An arginine projecting from a helix was the landmark of this site on the target, a phage integrase central domain-containing protein from Pseudomonadota. The binder was an antibody Fv. All structures and binding effects described here were computed, and none was measured.

Target sequence: MRLQEQNKPKIPTLEASARLVYESLLPGWKNPKHGKQWITTLEQYAFPTIGAISIDTITPAHIASVLQPIWLTIPETASRVKQRLHAVMA

Starting design: VH: EVQLVQSGAEVKKPGASVKVSCKASGYNFAIWRIHWVRQAPGQGLEWIGGILPADGDTVYRRKFQGRVTMTADTSTSTVYMELSSLRSEDTAVYYCARSDSARGIYVWGQGTLVTVSS VL: DVQVTQSPSSLSASVGDRVTITCRSSQSIQRLAGRNPLSWYLHKPGKAPQLLIYEASNRASGVPDRFSGSGSGTDFTLTISSLQPEDFATYYCMQDYDDPYTFGQGTKVEIK

The two are predicted to dock like this:
């Protein structure tokens, strides 16, 4: 028996979802610097911890684990990471 | 299926430069990083750096900083690595490879032999 | 920089043997979520490296069940439960915890 019907697309990881969102935003950025920072900030601060996790299983504890190390030391960056993660999860 | 196909072997003299190409297919080229890794004869694998094609963002290993330049052409889905001021110890097989945060480096090109000899 | 060191540098074995290769990182590479960004590769001369294990213990697609990985933090192990003729190769571990990515020096598995 073939398993082709069982190869339906899996739920994407956080990283895969974020990169698809990044792609959709690319045409709208007039300032290339803002576009670069959008994905590289997630690469630096989010993907190492939660990038491999299936997006439907991301919990508030996962988000906290990303934000806690930077919350007090670089709060502007932490706010941007939080906002971008919310955009990916929507 | 993800595939990375590299340009052919090169022979160079010390002091010259080499530019190796890596053509990608089977995935969204612009939004995933491509890395370069080399192996000199009798040596292990050595990471050189990586590039995000969409915006040209690069990270280079410190020992290659100043001698390596990675670029991407999204219209042809091709990444290039240029290594300048070649020395004999740069003789190696150079691989391009794709990564993600789950699998690390998981798809490799076939390799390009670069020989540097006087 | 994070360094990873393999042991042994080479070994001789027969078809059917159980083979164990270790990889030790110079610092813990375990992430807060419990992830360990440690991969294992098989490499034969003239061929591209082949991913066997990622995240310390996950078998890559198409890799036979005889390959398994374990460990966390600083100590990692690749095990081949019953060595086959196609398994005689050089094996590398790699960390992608932090830039630069670094490979172990390799372990050559040879026919006894």
């Amino acid at each position: 028996m073939r398993l082709q019907e069982q190869n339906k697309p899996k739920i994407p990881t956080l990283e895969a979802s974020a990169r698809l969102v990044y792609e959709s935003l690319l045409p709208g950025w007039k300032n290339p610097k803002h576009g670069k920072q959008w994905i590289t900030t997630l690469e630096q601060y989010a993907f190492p911890t939660i990038g491999a996790i299936s997006i439907d299983t991301i919990t508030p504890a996962h988000i906290a684990s990303v934000l806690q190390p930077i919350w007090l030391t670089i709060p502007e960056t932490a706010s941007r990471v939080k906002q971008r993660l919310h955009a990916v999860m929507a | 299926e993800v595939q990375l196909v590299q340009s052919g072997a090169e022979v160079k003299k010390p002091g010259a430069s080499v530019k190796v190409s890596c053509k990608a297919s089977g995935y969204n080229f612009a939004i995933w990083r491509i890395h370069w890794v080399r192996q000199a004869p009798g040596q292990g694998l050595e990471w050189i750096g990586g590039i995000l094609p969409a915006d040209g963002d690069t990270v280079y290993r410190r020992k290659f900083q100043g001698r390596v330049t990675m670029t991407a052409d999204t219209s042809t889905s091709t990444v290039y690595m240029e290594l300048s001021s070649l020395r004999s110890e740069d003789t190696a097989v150079y691989y391009c490879a794709r990564s993600d945060s789950a699998r690390g480096i998981y798809v490799w090109g076939q390799g390009t032999l670069v020989t540097v000899s006087s | 920089d994070v360094q990873v060191t393999q042991s042994p540098s080479s070994l001789s074995a027969s078809v059917g043997d159980r083979v164990t290769i270790t990889c030790r990182s110079s610092q813990s590479i375990q992430r807060l979520a419990g992830r360990n960004p440690l991969s294992w590769y098989l490499h034969k001369p003239g061929k591209a490296p082949q991913l066997l294990i990622y995240e310390a213990s996950n078998r890559a697609s198409g890799v036979p069940d005889r390959f398994s990985g374990s460990g966390s933090g600083t100590d990692f192990t690749l095990t081949i439960s019953s060595l086959q003729p196609e398994d005689f190769a050089t094996y590398y571990c790699m960390q992608d915890y932090d830039d630069p990515y670094t490979f172990g020096q390799g372990t050559k598995v040879e026919i006894k």

Residues are numbered sequentially along each chain, with no antibody numbering scheme. The target's arginine, R19, lay against heavy-chain I31 and W32. Heavy-chain N28 hydrogen-bonded to target E23, and heavy-chain R33 formed a salt bridge with target E43. CDR-H3 met target E15 and A52, while CDR-L1 reached the backbone of target F47 and P48. Each mutant was compared with its parent, the best design up to that point.

## Mutant 1: CDR-H3 and CDR-L1

The mutant heavy-chain A102N/light-chain L32V was classified as reducing predicted affinity. Heavy-chain N102 rested against target A52, as the alanine had. Light-chain L32 had grazed target S65 and P69, whereas the shorter valine found no lasting contact. A new contact between heavy-chain S101 and target F47 did not compensate. Neither change could be blamed alone, and both were dropped.

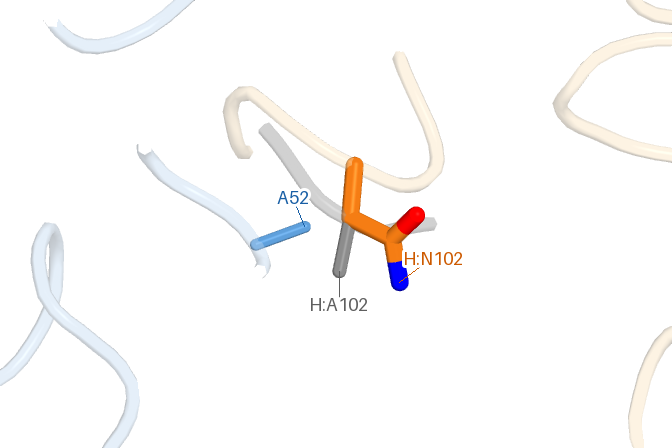
Heavy-chain A102N beside target A52, with the old side chain in gray, the new one in orange and the target in blue. The close-ups each come from a single predicted structure, whose polar contacts are dashed; the text goes by what most predictions agree on, which may be fewer bonds.

## Mutant 2: CDR-H1

For heavy-chain I31W, the result was a large loss of predicted binding relative to the parent. The isoleucine had nestled among target R19, L20, Y22 and E23, with a backbone hydrogen bond to R19. With tryptophan, the binder could not be placed reliably. The indole was probably too bulky for a position so close to the helix.

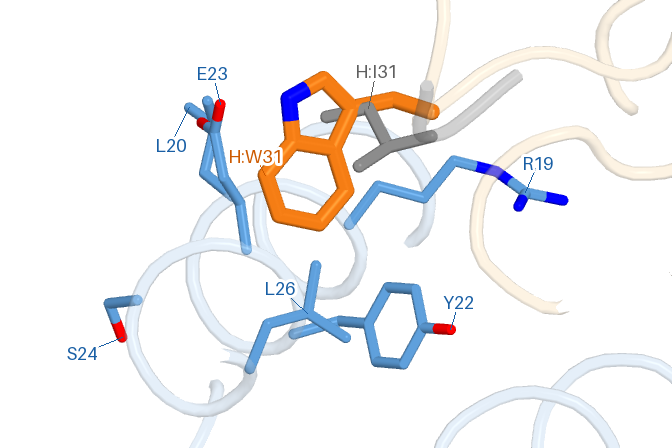
Heavy-chain I31W overlaid on the parent's pose, with target R19, L20, Y22 and E23.

## Mutant 3: CDR-L1

Carrying light-chain R31F/R35Y, the binder was predicted to bind far worse than the parent. Light-chain R31 had leaned on target P48 and hydrogen-bonded to its backbone, and light-chain R35 had bonded to the backbone of target F47 and P48. No dependable binding geometry emerged for the mutant. Flexible arginines suit exposed backbone carbonyls, and rigid rings may have been poor substitutes, although the two effects were not separated here.

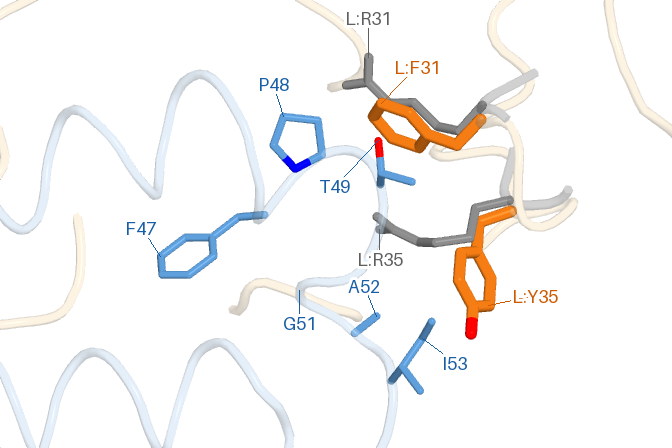
Light-chain R31F/R35Y superimposed on the parent's pose, near target F47, P48 and T49.

## Mutant 4: CDR-H3

Relative to the parent, heavy-chain D100H made the modelled interaction much weaker. The aspartate had sat close to target E15, so replacing it might have relieved repulsion between like charges. Instead, the arrangement of the complex became uncertain. The contacts did not explain this, though the aspartate may have supported the shape of its loop.

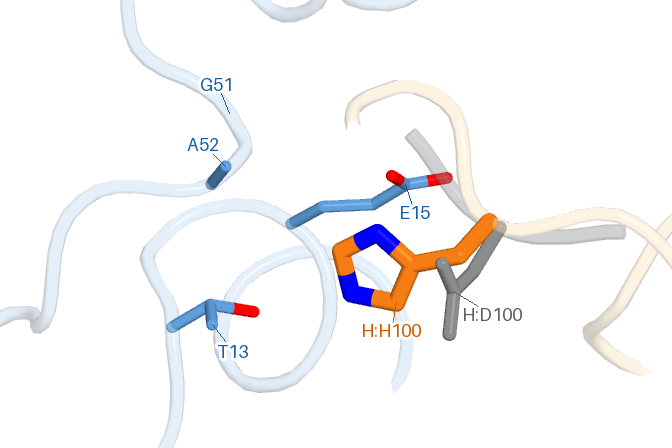
Heavy-chain D100H with target T13, E15, G51 and A52.

## Mutant 5: CDR-H3 and CDR-L1

Following heavy-chain S101K/light-chain R31V, predicted affinity fell far below that of the parent. Heavy-chain S101 had hydrogen-bonded to target E15 through both backbone and side chain, and light-chain R31 had held target P48. Lysine could in principle have paired with the glutamate, but no trustworthy structure supported this. Valine's side chain could not donate a hydrogen bond as arginine's had, yet either change might have caused the loss.

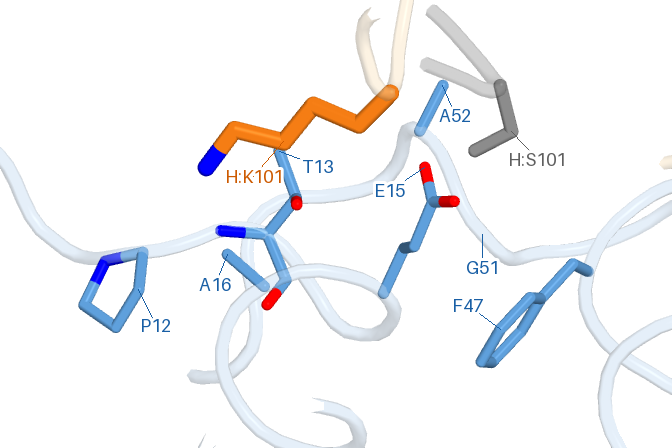
Heavy-chain S101K laid over the parent's pose, with target E15, F47 and A52.

## Mutant 6: CDR-L1

The computed binding call for light-chain R35A was a loss. The arginine's hydrogen bonds to the backbone of target F47 and P48 gave way to a glancing touch on P48. Heavy-chain A54 and A102 also lost their contacts with target Y22 and A52, respectively, and heavy-chain R33 came near the like charge of target R19. Light-chain R35 therefore seemed to help position the whole Fv. The starting design remained the parent.

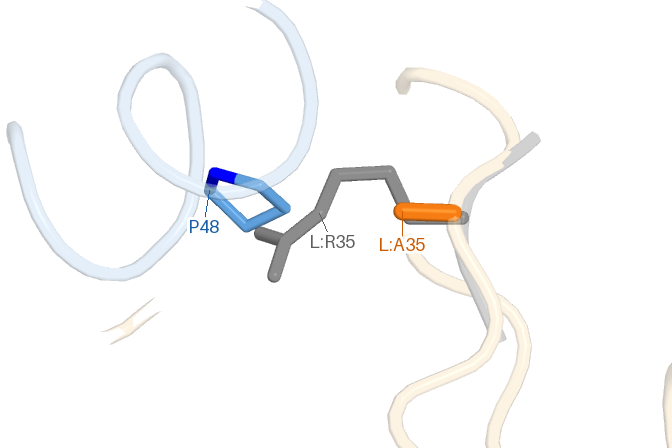
Light-chain R35A beside target P48, with the parent overlaid on the mutant's pose.

## Mutant 7: CDR-H3

The mutant heavy-chain S101F was classified as enhancing predicted affinity. Phenylalanine gave up the serine's side-chain hydrogen bond to target E15, kept the backbone one, and settled against target E15, E43, F47 and P48. Covering this partly nonpolar patch apparently outweighed the loss of both the hydroxyl and the bond from light-chain R35 to target F47. This mutant became the parent.

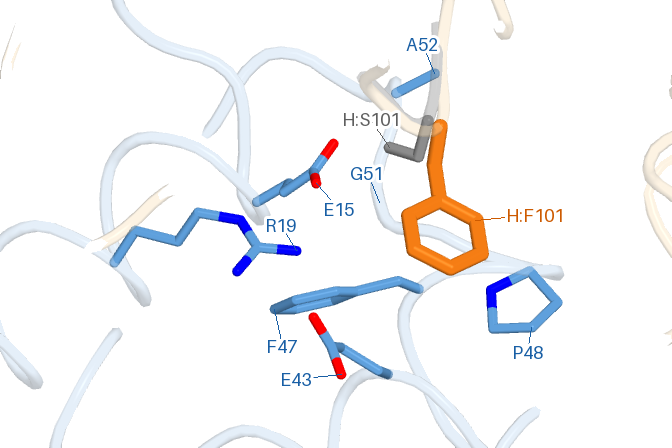
Heavy-chain S101F among target E15, E43, F47 and P48.

## Mutant 8: CDR-H2

For heavy-chain D55A, the result was a gain in predicted binding over the parent. In that parent, the aspartate had only brushed target Y22 and K36, whereas alanine sat against K36. Although close to a lysine, the aspartate had formed no salt bridge, so it may have shed water for little return. A methyl group could suit the lysine's hydrocarbon stem. The change was carried forward with heavy-chain S101F.

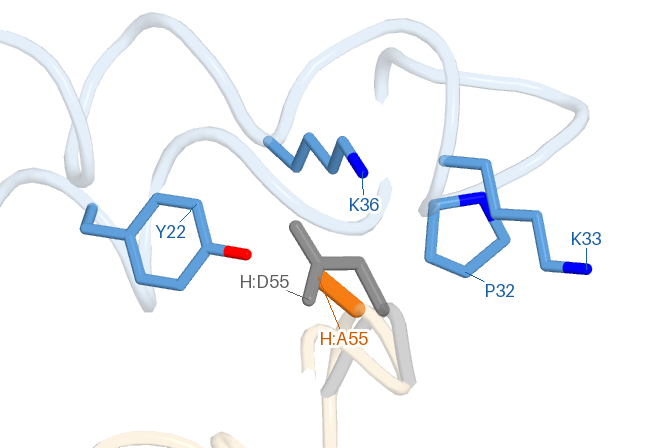
Heavy-chain D55A with target Y22, P32, K33 and K36.

## Mutant 9: CDR-H2

Carrying heavy-chain A54M, the binder was expected to bind far worse than the parent. Alanine had fitted against target Y22 and L26. Methionine kept those neighbours and reached target E23, but heavy-chain I31 lost its contact with target Y22. The longer side chain may have crowded CDR-H1, offsetting its own added reach.

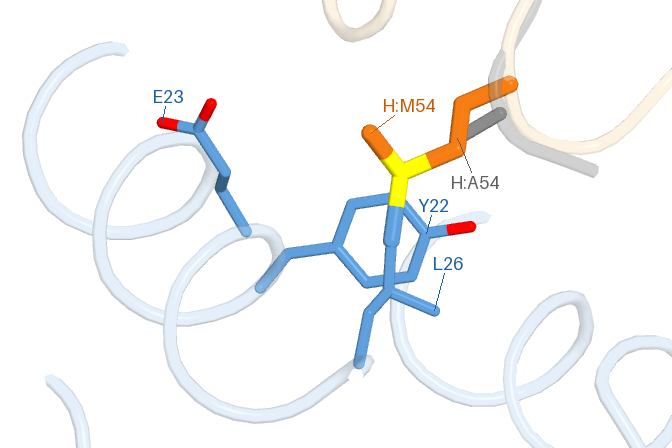
Heavy-chain A54M with target Y22, E23 and L26.

## Mutant 10: CDR-H2

Relative to the parent, heavy-chain A54E/A55D made the predicted interaction much weaker. The alanines had covered target Y22, L26 and K36, and the mutant had no well-defined placement. Aspartate at heavy-chain position 55 reversed the earlier favorable change, while glutamate at 54 would have brought bulk and charge to a largely nonpolar surface. Both plausibly contributed, and the alanines stayed.

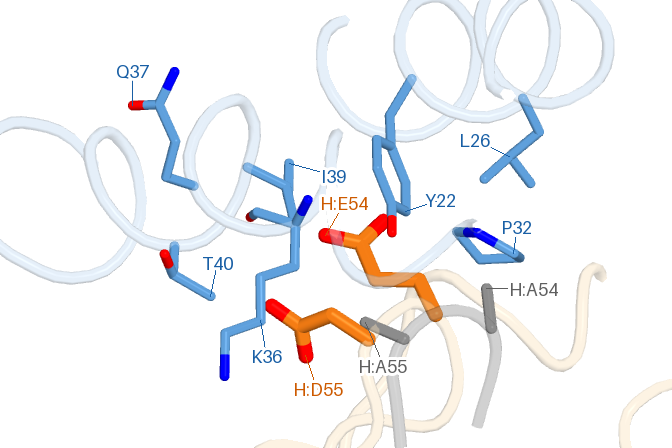
Heavy-chain A54E/A55D overlaid on the parent's pose, near target Y22, L26 and K36.

## Mutant 11: CDR-L1

Following light-chain R31L, predicted affinity dropped sharply from the parent's level. Arginine had both lain against target P48 and hydrogen-bonded to its backbone. Leucine could offer only nonpolar contact, and the binder's position was left unresolved. This single change suggested that the arginine's reach or polar tip mattered.

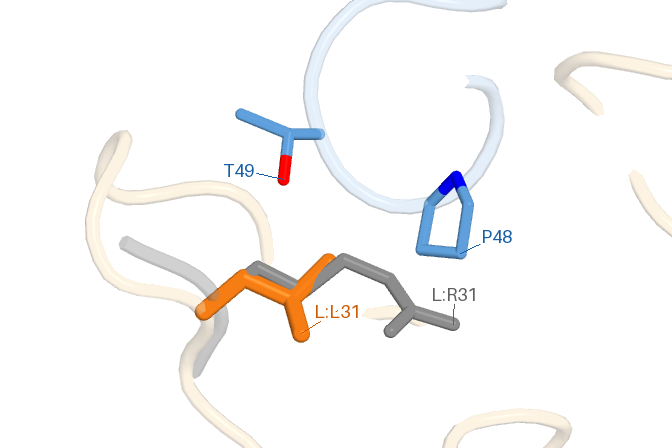
Light-chain R31L superimposed on the parent's pose, beside target P48 and T49.

## Mutant 12: CDR-H3 and CDR-L1

The computed binding call for heavy-chain F101N/light-chain R31Y was a large loss. The changes removed both the ring that had covered target E15, E43, F47 and P48 and the arginine that had bonded to P48. The resulting complex was too uncertain for new contacts to be read, and the loss could not be divided between the two changes.

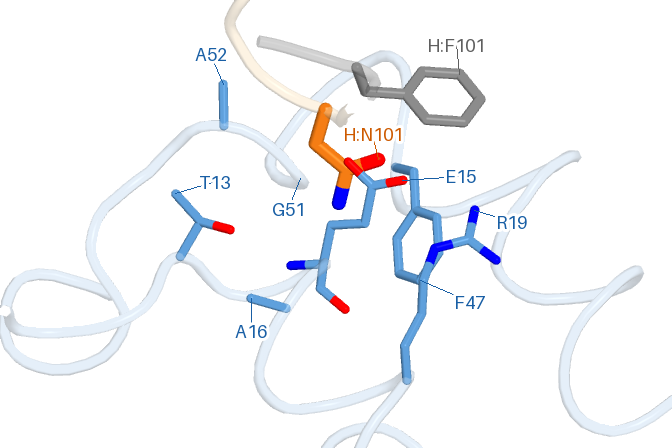
Heavy-chain F101N laid over the parent's pose, with target E15, R19 and F47.

## Mutant 13: CDR-L1

The mutant light-chain R31F was classified as strongly reducing predicted affinity. Aromatic rings often stack on proline, but replacing the arginine at target P48 with phenylalanine yielded no credible complex. As with leucine, the missing hydrogen-bond donor or charge was a likely cause. This change, seen earlier in a pair, was thus damaging alone in this parent.

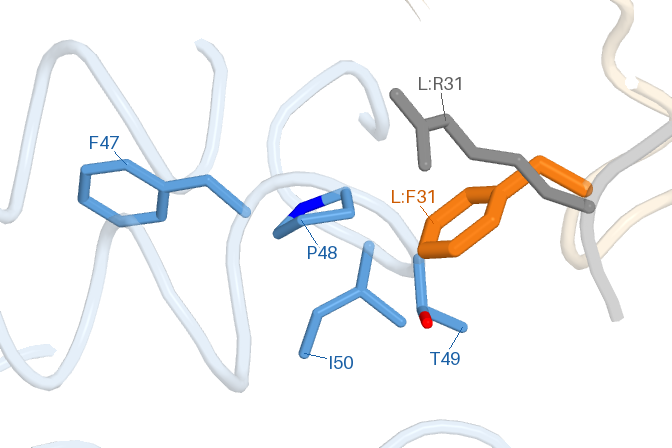
Light-chain R31F overlaid on the parent's pose, with target F47, P48, T49 and I50.

## Mutant 14: CDR-H3 and CDR-L1

For heavy-chain F101I/light-chain A33W, the result was a gain in predicted binding over the parent. Isoleucine retained the backbone hydrogen bond to target E15 and the contacts with E15, F47 and P48, while trading target E43 for G51 and A52.

Light-chain A33 had scarcely reached target T49. Tryptophan spread across target T49, A61, H62 and S65 and hydrogen-bonded to S65, and light-chain L32 came to rest on T49. The indole's broad face and NH group seemed well suited to this surface, although neither change was tested alone. Both entered the new parent.

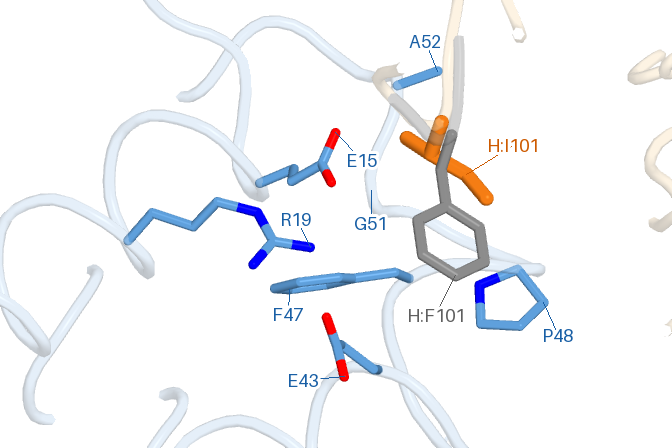
Heavy-chain F101I among target E15, E43, F47, P48, G51 and A52.

## Mutant 15: CDR-L1

Carrying light-chain W33D, the binder was predicted to bind far worse than the parent. Where tryptophan had covered target T49, A61, H62 and S65, aspartate made no persistent contact. The binder shifted, separating heavy-chain A102 from target A52 and light-chain L32 from target T49. A small, charged side chain apparently could not hold this edge of the interface, and the tryptophan was retained.

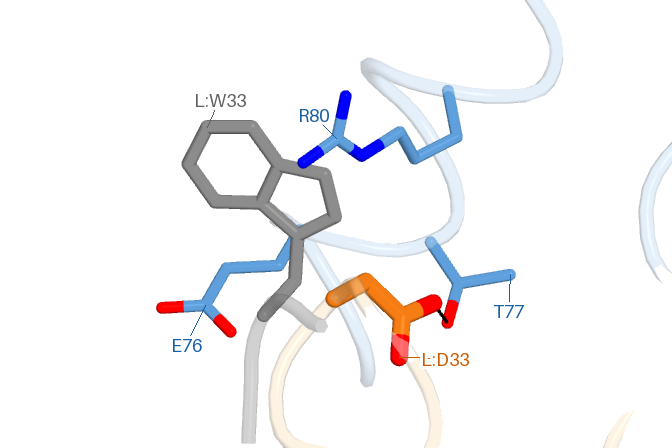
Light-chain W33D with target E76, T77 and R80, the parent overlaid on the mutant's pose.

## The final design and the target's preferences

The best design was mutant 14, which carried heavy-chain D55A/S101I and light-chain A33W relative to the start. Its predicted binding was far better than that of the starting design, and its interface was modelled with confidence.

Final design: VH: EVQLVQSGAEVKKPGASVKVSCKASGYNFAIWRIHWVRQAPGQGLEWIGGILPAAGDTVYRRKFQGRVTMTADTSTSTVYMELSSLRSEDTAVYYCARSDIARGIYVWGQGTLVTVSS VL: DVQVTQSPSSLSASVGDRVTITCRSSQSIQRLWGRNPLSWYLHKPGKAPQLLIYEASNRASGVPDRFSGSGSGTDFTLTISSLQPEDFATYYCMQDYDDPYTFGQGTKVEIK

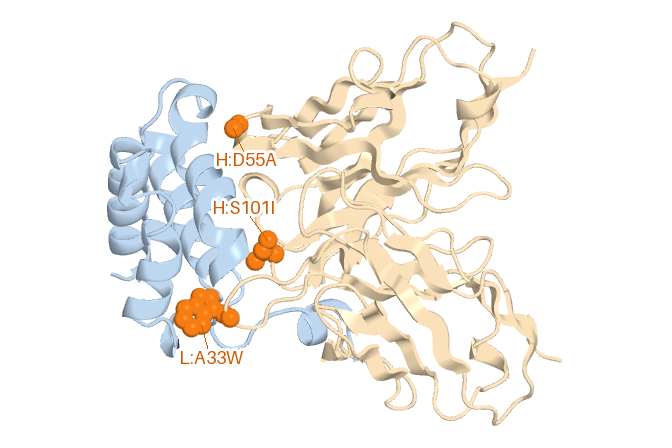
The final complex, with the target in pale blue, the binder in pale orange and the side chains that differ from the start as orange spheres.

In the heavy chain, the predictions favored a hydrophobic residue at position 101, isoleucine or phenylalanine, covering target F47 and P48 while keeping the backbone hydrogen bond to target E15. They preferred alanines at 54 and 55, facing target Y22, L26 and K36, and isoleucine over tryptophan at 31, beside target R19. Heavy-chain W32 also lay against that arginine, and heavy-chain N28, R33 and D57 made polar links to target E23, E43 and K36, respectively, though these positions were never varied.

In the light chain, the predictions favored arginines at 31 and 35 beside target P48, although only R35 still hydrogen-bonded to it in the final model. They also favored tryptophan at 33, spanning target T49, A61, H62 and S65.

The changes to avoid, by these predictions, were extra bulk at heavy-chain 31 or 54, acidic residues at heavy-chain 55 or light-chain 33, and nonpolar replacements for light-chain R31 or R35. Heavy-chain D100 was better kept than changed to histidine, despite its nearness to target E15.